# An antibody Fv against a BolA family regulator

The starting design is an antibody Fv modelled against a BolA family transcriptional regulator from a Planctomycetota bacterium, possibly a single domain of it.

Target: MENQDIAKIITDAISGASCEVTDLTGTADHWGVKVVWSGFAELPLIQQHKKVMEAVRPYMTDGTNEIHAVQISTFSEND

Starting design: VH: QVQLQQSGPGLVKPSQTLSLTCTVAGGSVGEVNTEESWIRQPAGKGLEWIGRIRYGGRTFYNPSLKSRVTISVDTSKNQFSLRLSSVTAEDTAVYYCAREYLEDFGIIQLKQVWGKGTTVTVSS VL: AIRMTQSPSSLSASVGDRVTITCQASQDIDDSLNWYQQKPGKAPKLLIYVASRPQTGVPSRFSGSGFGTDFTFTISSLQPEDIATYYCQQTYGDLYTFGQGTKLEIK

A model of the two together, with the target as the first chain:
Amino acid sequence: MENQDIAKIITDAISGASCEVTDLTGTADHWGVKVVWSGFAELPLIQQHKKVMEAVRPYMTDGTNEIHAVQISTFSEND
Amino acid sequence: QVQLQQSGPGLVKPSQTLSLTCTVAGGSVGEVNTEESWIRQPAGKGLEWIGRIRYGGRTFYNPSLKSRVTISVDTSKNQFSLRLSSVTAEDTAVYYCAREYLEDFGIIQLKQVWGKGTTVTVSS
Amino acid sequence: AIRMTQSPSSLSASVGDRVTITCQASQDIDDSLNWYQQKPGKAPKLLIYVASRPQTGVPSRFSGSGFGTDFTFTISSLQPEDIATYYCQQTYGDLYTFGQGTKLEIK
């Protein structure tokens, strides 16, 4: 998978979100994802992270195993 | 491991502002994926949530206290603080600071740490 | 505000007993519920978050379950060191609330 594949998975699942993706290890299976979505303002932090994790879950060990780990950060506005 | 060290006065006069500070050791205050909180407990009573501050600076306050409460972060001192204005005897309690951090990789994990508490008495 | 009703307010049990404490929320809070242990003179300690997930290092005898409005905290085999007051806390919205607490004593 490539950065844009990860970002599209997330933005398709969370309508109106934007996503920046970083390959944390250079191995294309450990990803940093920064997700910006105005709807996060209405959610507790753990629920924000759950929403992102559920989007990628089909590609993790429970699914295709293409993604081994994600480090999530969430924002309601761009900085 | 992250630890919290509380400081502030134990005695405050009515109508004054209570100021408490919590210093973060082994981590950075206000870093991404964190929230810092204040909680209080009157002697022999239950826990009352005062408020929290999310990384990026957004605050959430108990509506019964909201007009008197400010929670803030000082990144240069690695501290977060509580200010409670116009105190009365009803504000006498043990005050706790707490911090939580989300650590995601294979699963979402919540890590939470509490300060040891500061006993605050509001008395003439 | 979301009210949390905790039951019982106190209980007494013997070492080795199964102990159950319940919390009821005034509205659906999905799984947004924490359980805390507070020993006398100490800060609360988080045991369970998102209704059922134990924090790292929490002994396996502590468990939680529930979704929506009805939540259960269980100690499968009570130990002497479990003397404490236990609190639930909802974390569903912006404004958190604690239950009133359950004081647990050992016979």

Numbering is sequential along each chain. Binder residues carry VH or VL; all others belong to the target.

VH CDR-H3 lies between the helix bearing L45, I46, H49, K50 and M53 and the strand running from A69 to F75. The other VH loops reach both elements and the stretch around L43, while VL meets the helix at I46, Q47 and K50.

All structures and outcomes here are computed, with effects judged by a predicted interface score and never tested experimentally. Each mutant is built on, and compared with, the current lead, initially the starting design.

## CDR-H3 between helix and strand

Q: VH F105 packs against A69 and Q71, VL Y49 rests on I46, and VL T91 grazes P44. What does VH F105→I / VL Y49→F / VL T91→V do?

A: Predicted binding is reduced. VL F49 and VL V91 keep the old contacts, but VH I105 finds no stable partner. Its branched side chain may suit the strand poorly, though the three mutations cannot be separated here.

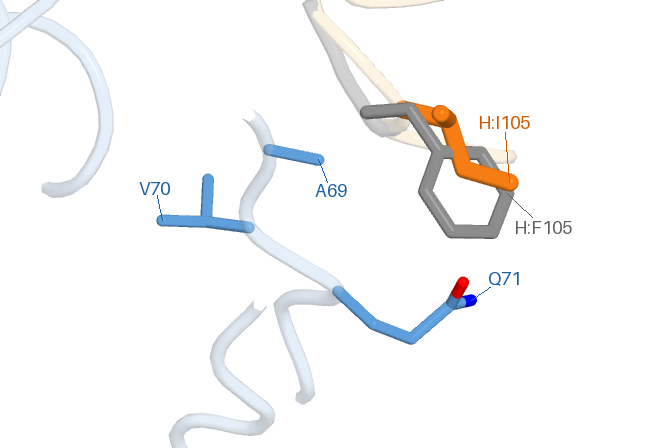
VH F105→I beside A69, V70 and Q71, with old side chains gray, new ones orange and target residues blue in all close-ups. Throughout, dashed lines are the polar contacts of just the one model drawn; the text counts only contacts that most of the models share.

Q: VH D104 hydrogen-bonds to H49 and packs against H49 and I72, while VL Y92 brushes P44. How does VH D104→Y / VL Y92→V fare?

A: It is expected to be a much weaker binder. VH Y104 meets M53 instead, and VL V92 loses touch. VH V32 also leaves F75, and VH F105 leaves A69. The ring is probably too large for the site beside H49.

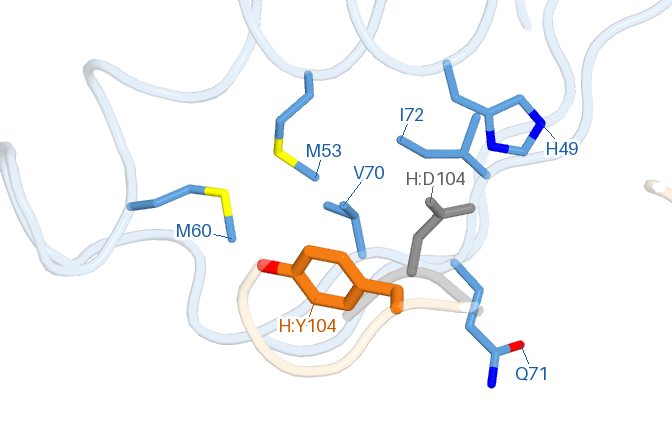
VH D104→Y with H49, M53 and I72.

Q: VH I108 spans I46, H49, K50 and M53, and VL T91 lies at the fringe of P44. What follows from VH I108→L / VL T91→I?

A: The mutant is inferior by the score. VH L108 retains only K50, although VL I91 and VH L110 now reach I46. Leucine branches farther from the backbone than isoleucine, which may spoil the fit along the helix.

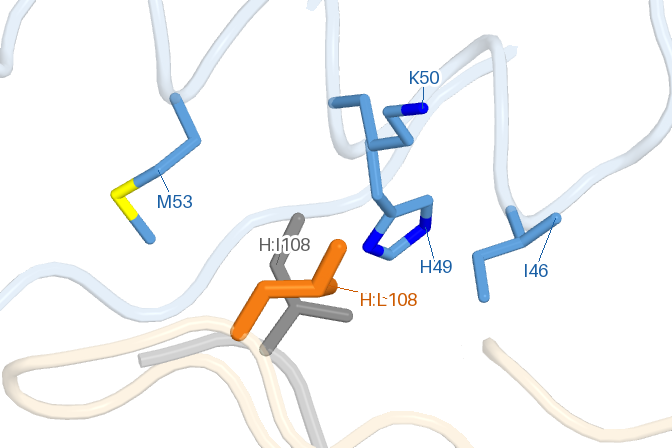
VH I108→L with I46, H49, K50 and M53.

Q: Consider VH D104→S / VL Y92→F. The aspartate holds H49 and I72, and the tyrosine skims P44. What happens?

A: Predicted binding is essentially unchanged, and the current lead stays. VH S104 preserves the aspartate's contacts and adds a backbone hydrogen bond with I72; VL F92 still skims P44. A small hydrogen-bonding group seems sufficient at VH 104, even without a charge.

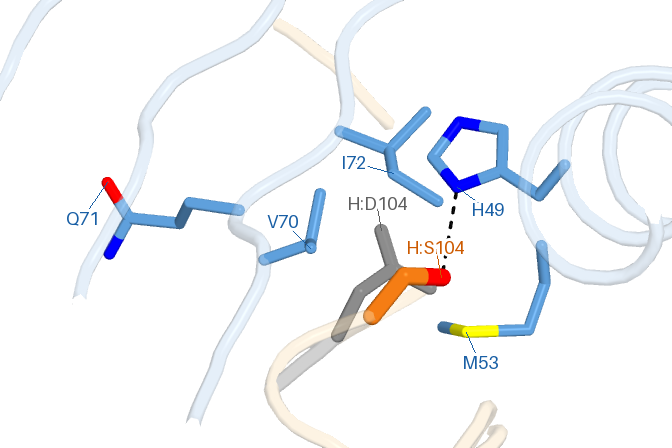
VH D104→S with H49, V70 and I72.

## The VH loops around H49

Q: VH N33 hydrogen-bonds to both H49 and the I72 backbone, VH I108 covers the helix, and VL Y92 is near P44. What about VH N33→D / VH I108→F / VL Y92→F?

A: The combination is expected to reduce affinity sharply. VH D33 keeps H49 but loses I72, plausibly because aspartate lacks the amide's hydrogen-bond donor. VH F108 touches only K50, and VH Y55 loses a hydrogen bond to T74. VL Y92→F was tolerated earlier, so suspicion falls on the VH mutations.

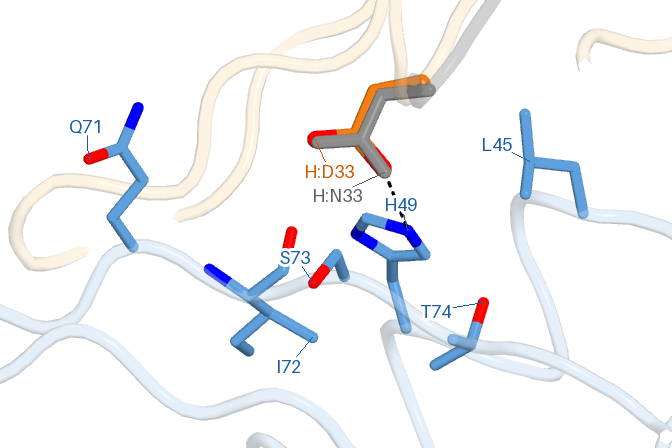
VH N33→D with H49, I72 and T74.

Q: VH Y55 packs against L45 and F75 and hydrogen-bonds to T74, while VH D104 bridges H49 and I72. How does VH Y55→W / VH D104→N compare?

A: It is far inferior by the score. VH W55 rests on T74 and F75 without the hydrogen bonds, and VH N104 contacts M53 and I72 but not H49. VH N33 also stops packing against H49. Asparagine matches aspartate in size, so the lost polar contacts may matter more than bulk at VH 104.

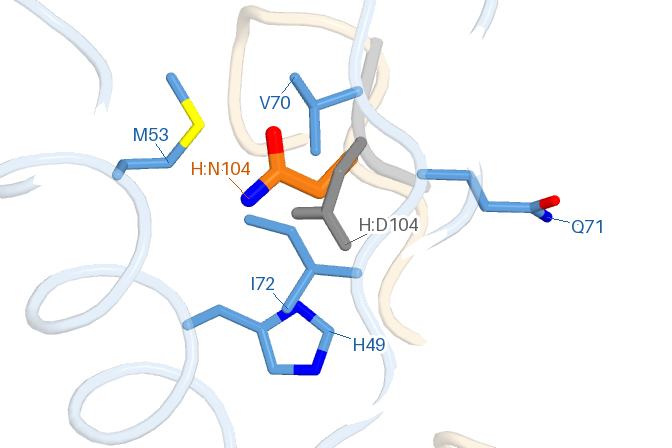
VH D104→N with H49, M53 and I72.

Q: VH N33 and VH D104 both engage H49 and I72, and VH R54 hydrogen-bonds to the L43 backbone. What comes of VH N33→H / VH R54→K / VH D104→N?

A: Predicted binding is greatly reduced. The complex is too uncertain for contacts to be read. Altering both hydrogen-bond partners of H49 is a possible cause.

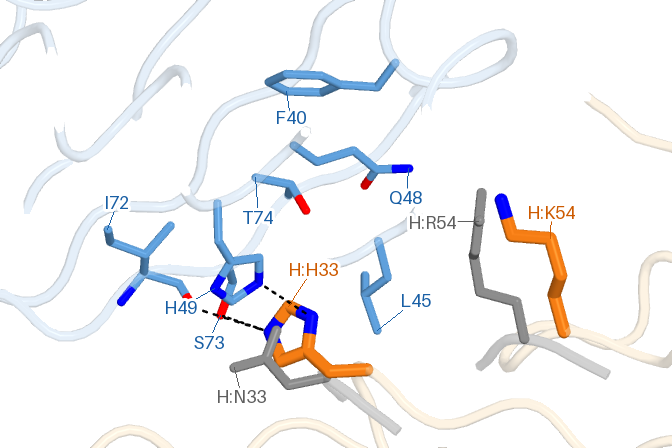
VH N33→H / VH R54→K with F40, H49 and I72.

## The tip of CDR-H3

Q: VH F105 sits on A69 and Q71, VH I107 grazes M53, and VL Y49 meets I46. Where does VH F105→L / VH I107→L / VL Y49→F land?

A: It is about level by the score and is not kept. VH L105 only brushes V70 and Q71, the other two hold their contacts, and VH D104 stops packing against H49. The ring at VH 105 appears dispensable, so lost packing alone probably does not explain the mutant with isoleucine there.

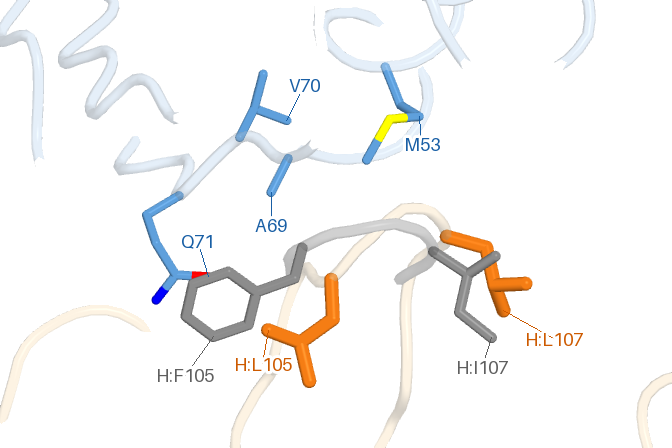
VH F105→L / VH I107→L with M53, V70 and Q71.

Q: With VH F105 on A69 and Q71, and VL D30 just reaching Q47, what does VH F105→Y / VL D30→G do?

A: Expected affinity hardly moves, and the current lead stands. VH Y105 keeps A69 and pairs its backbone with that of V70. VL G30 makes no lasting contact, and VH V32 leaves F75. Gains and losses may cancel.

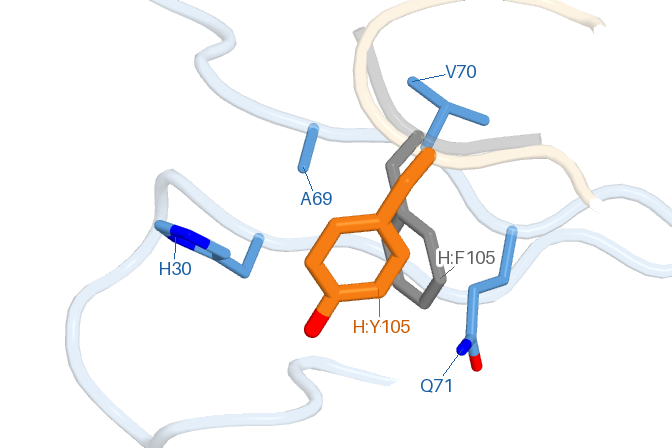
VH F105→Y with A69, V70 and Q71.

## The helix and the loop before it

Q: VH R58 hydrogen-bonds to the A41 backbone, VH D104 to H49, and VH I108 lies along the helix. What is the effect of VH R58→K / VH D104→R / VH I108→S?

A: A much weaker binder is expected, and no reliable binding arrangement emerges. A long cation beside H49 and a smaller, polar residue over the helix could each be disruptive, but neither is tested alone.

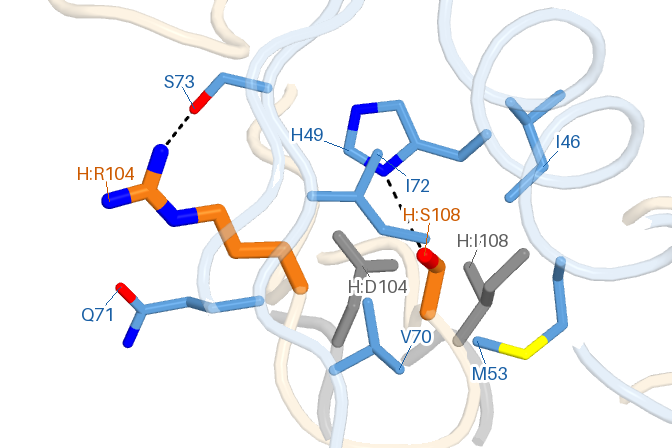
VH D104→R / VH I108→S with I46, H49, M53 and I72.

Q: VL D30 brushes Q47, and VL D31 forms a salt bridge with K50. How does VL D30→G / VL D31→H fare?

A: Predicted binding is reduced. Neither new residue holds on to the target, and VL V50 leaves I46. Since VL D30→G was tolerated in another mutant, removing the negative charge opposite K50 is the likelier cause.

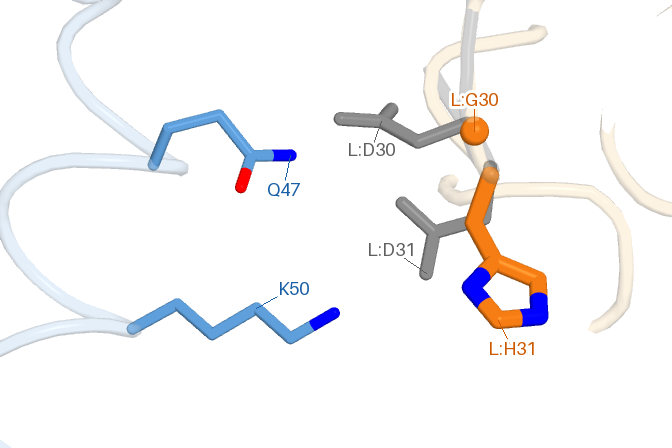
VL D30→G / VL D31→H with Q47 and K50.

Q: VH E35 packs against L45, and VH R58 reaches the A41 backbone. What happens with VH E35→I / VH R58→L?

A: The pair is expected to reduce affinity greatly. VH I35 still meets L45, but VH L58 has no partner and VH V32 leaves F75. Leucine's side chain cannot donate a hydrogen bond, which may matter, as may the loss of the glutamate's charge.

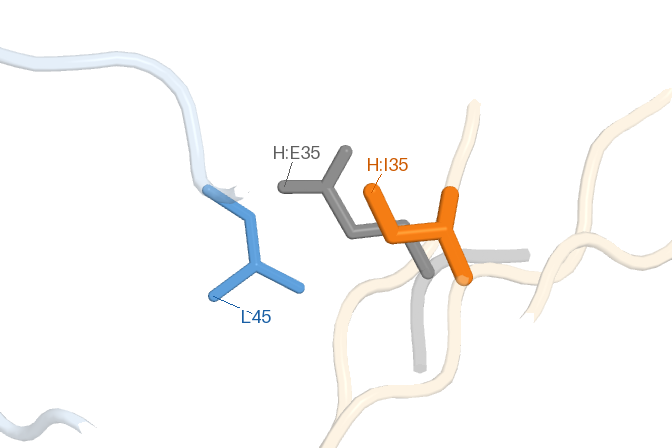
VH E35→I with L45.

Q: VH L102 nestles against L45, I46 and H49, VH D104 holds H49 and I72, and VH F105 covers A69 and Q71. What about VH L102→K / VH D104→E / VH F105→M?

A: This mutant is far inferior by the score, and its placement on the target is unresolved. Lysine may be costly on a largely hydrophobic patch, and glutamate may be too long for the site beside H49.

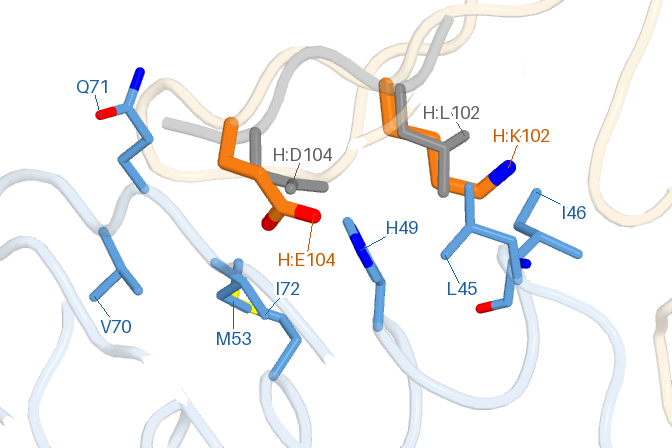
VH L102→K / VH D104→E with L45, I46, H49 and I72.

## CDR-H3 and its neighboring loops

Q: VH F105 rests on A69 and Q71, while VL D94 grazes A41. What follows from VH F105→G / VL D94→S?

A: It is expected to be a stronger binder and becomes the current lead. VH G105 forms a backbone hydrogen bond with V70, and VL S94 brushes E42 and P44. Salt bridges appear from VH R58 to E42 and from VL D30 to K50, and VH R54 reaches the A41 backbone. VH E35 leaves L45, and VH I108 leaves I46.

Tyrosine at VH 105 made the same V70 bond without a net gain, so that bond is probably not the whole explanation. Removing a negative charge near E42 may also help.

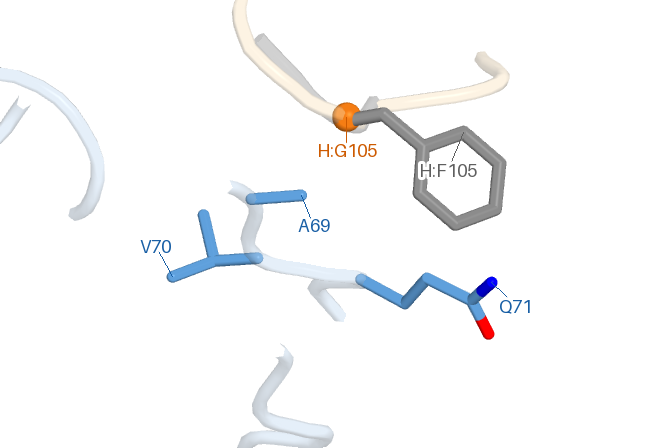
VH F105→G with A69, V70 and Q71.

Q: On this new lead, VH T34 skims L45 and VH I107 skims M53. What does VH T34→A / VH I107→E do?

A: Predicted binding is about unchanged, so neither mutation is kept here. Both residues remain peripheral, with VH E107 also grazing R57. Such light contacts probably leave room for varied side chains.

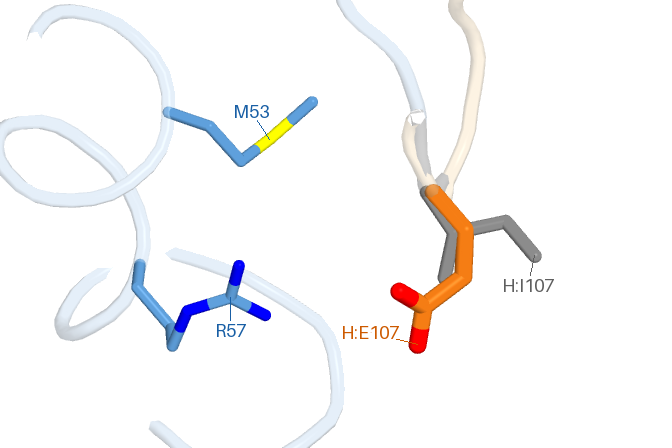
VH I107→E with M53 and R57.

Q: VH L102 packs against L45, I46 and H49, VH I107 grazes M53, and VL T91 lightly meets P44, I46 and Q47. How does VH L102→V / VH I107→E / VL T91→D compare?

A: Predicted binding is improved, and this mutant becomes the current lead. VH V102 keeps all of leucine's partners, while VL D91 packs against I46 and hydrogen-bonds to Q47 through its own backbone. VH E35 regains L45, VH I108 regains I46, and VH D104 bonds to the I72 backbone, though VL V50 leaves I46.

VH E107 stays peripheral and brought no gain in the previous mutant. The smaller valine, the aspartate or both may let the loops settle more closely.

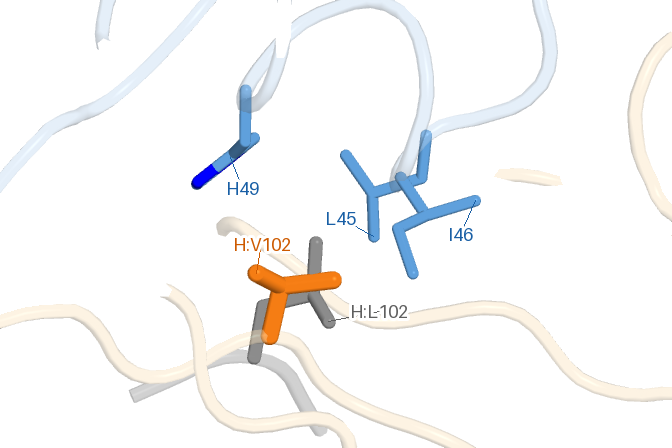
VH L102→V with L45, I46 and H49.

Q: VH G105 pairs with the V70 backbone, VH G106 hovers by R57, M60, H68 and A69, and VL G93 is near P44. What comes of VH G105→A / VH G106→S / VL G93→I?

A: The mutant roughly ties by the score, and the current lead remains. VH A105 keeps the V70 bond, and the other two touch only lightly. VL S94 gains a bond to the E42 backbone, while VH F60 leaves E42 and VH I108 leaves I46. Glycine does not seem essential at these positions.

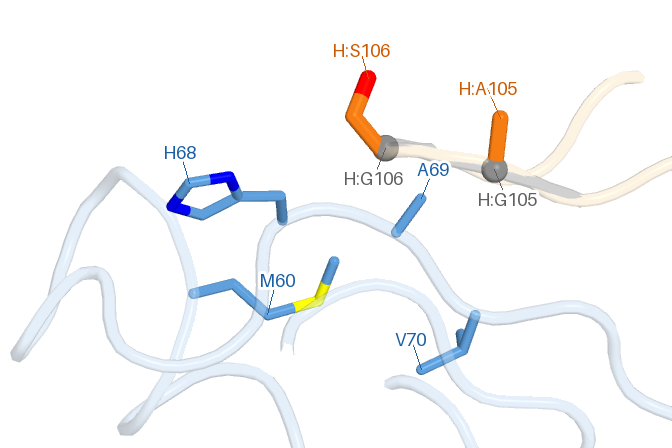
VH G105→A / VH G106→S with M60, H68, A69 and V70.

## What this target wants

The best design carries VH L102→V / VH F105→G / VH I107→E / VL T91→D / VL D94→S. It is superior to the start by the score, and its interface is predicted with confidence.

Final design: VH: QVQLQQSGPGLVKPSQTLSLTCTVAGGSVGEVNTEESWIRQPAGKGLEWIGRIRYGGRTFYNPSLKSRVTISVDTSKNQFSLRLSSVTAEDTAVYYCAREYVEDGGEIQLKQVWGKGTTVTVSS VL: AIRMTQSPSSLSASVGDRVTITCQASQDIDDSLNWYQQKPGKAPKLLIYVASRPQTGVPSRFSGSGFGTDFTFTISSLQPEDIATYYCQQDYGSLYTFGQGTKLEIK

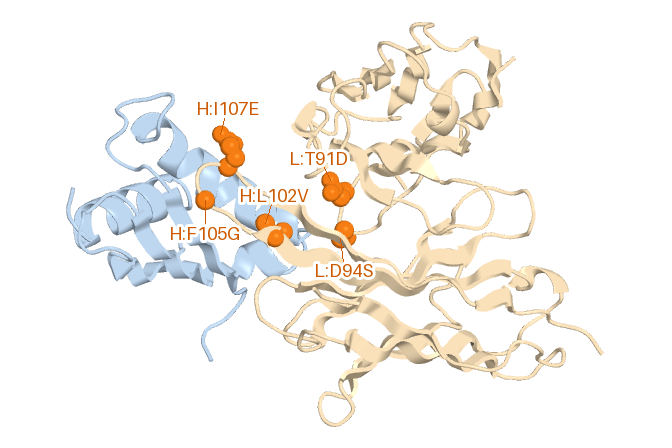
The final complex, with the target pale blue, the binder pale orange and side chains that differ from the start as orange spheres.

Because mutations came in groups, each preference is an inference. On the helix, the predictions favor a compact hydrophobic residue at VH 102 and isoleucine at VH 108, together covering L45, I46, H49, K50 and M53. They favor hydrogen bonds to H49 from asparagine at VH 33 and aspartate or serine at VH 104.

Along the strand, they favor tyrosine at VH 55 for T74 and F75, and glycine or alanine at VH 105, with its backbone paired to V70. Around the edges, they favor arginines at VH 54 and VH 58 facing F40 to L43, aspartates at VL 30 and VL 31 facing K50, aspartate at VL 91 and serine at VL 94.

The predictions argue against larger residues or asparagine at VH 104, replacing VH N33 or VH I108, lysine at VH 102, and branched hydrophobic residues at VL 91. They also discourage giving up the hydrogen bonds of VH Y55 and VH R58 or the charge opposite K50.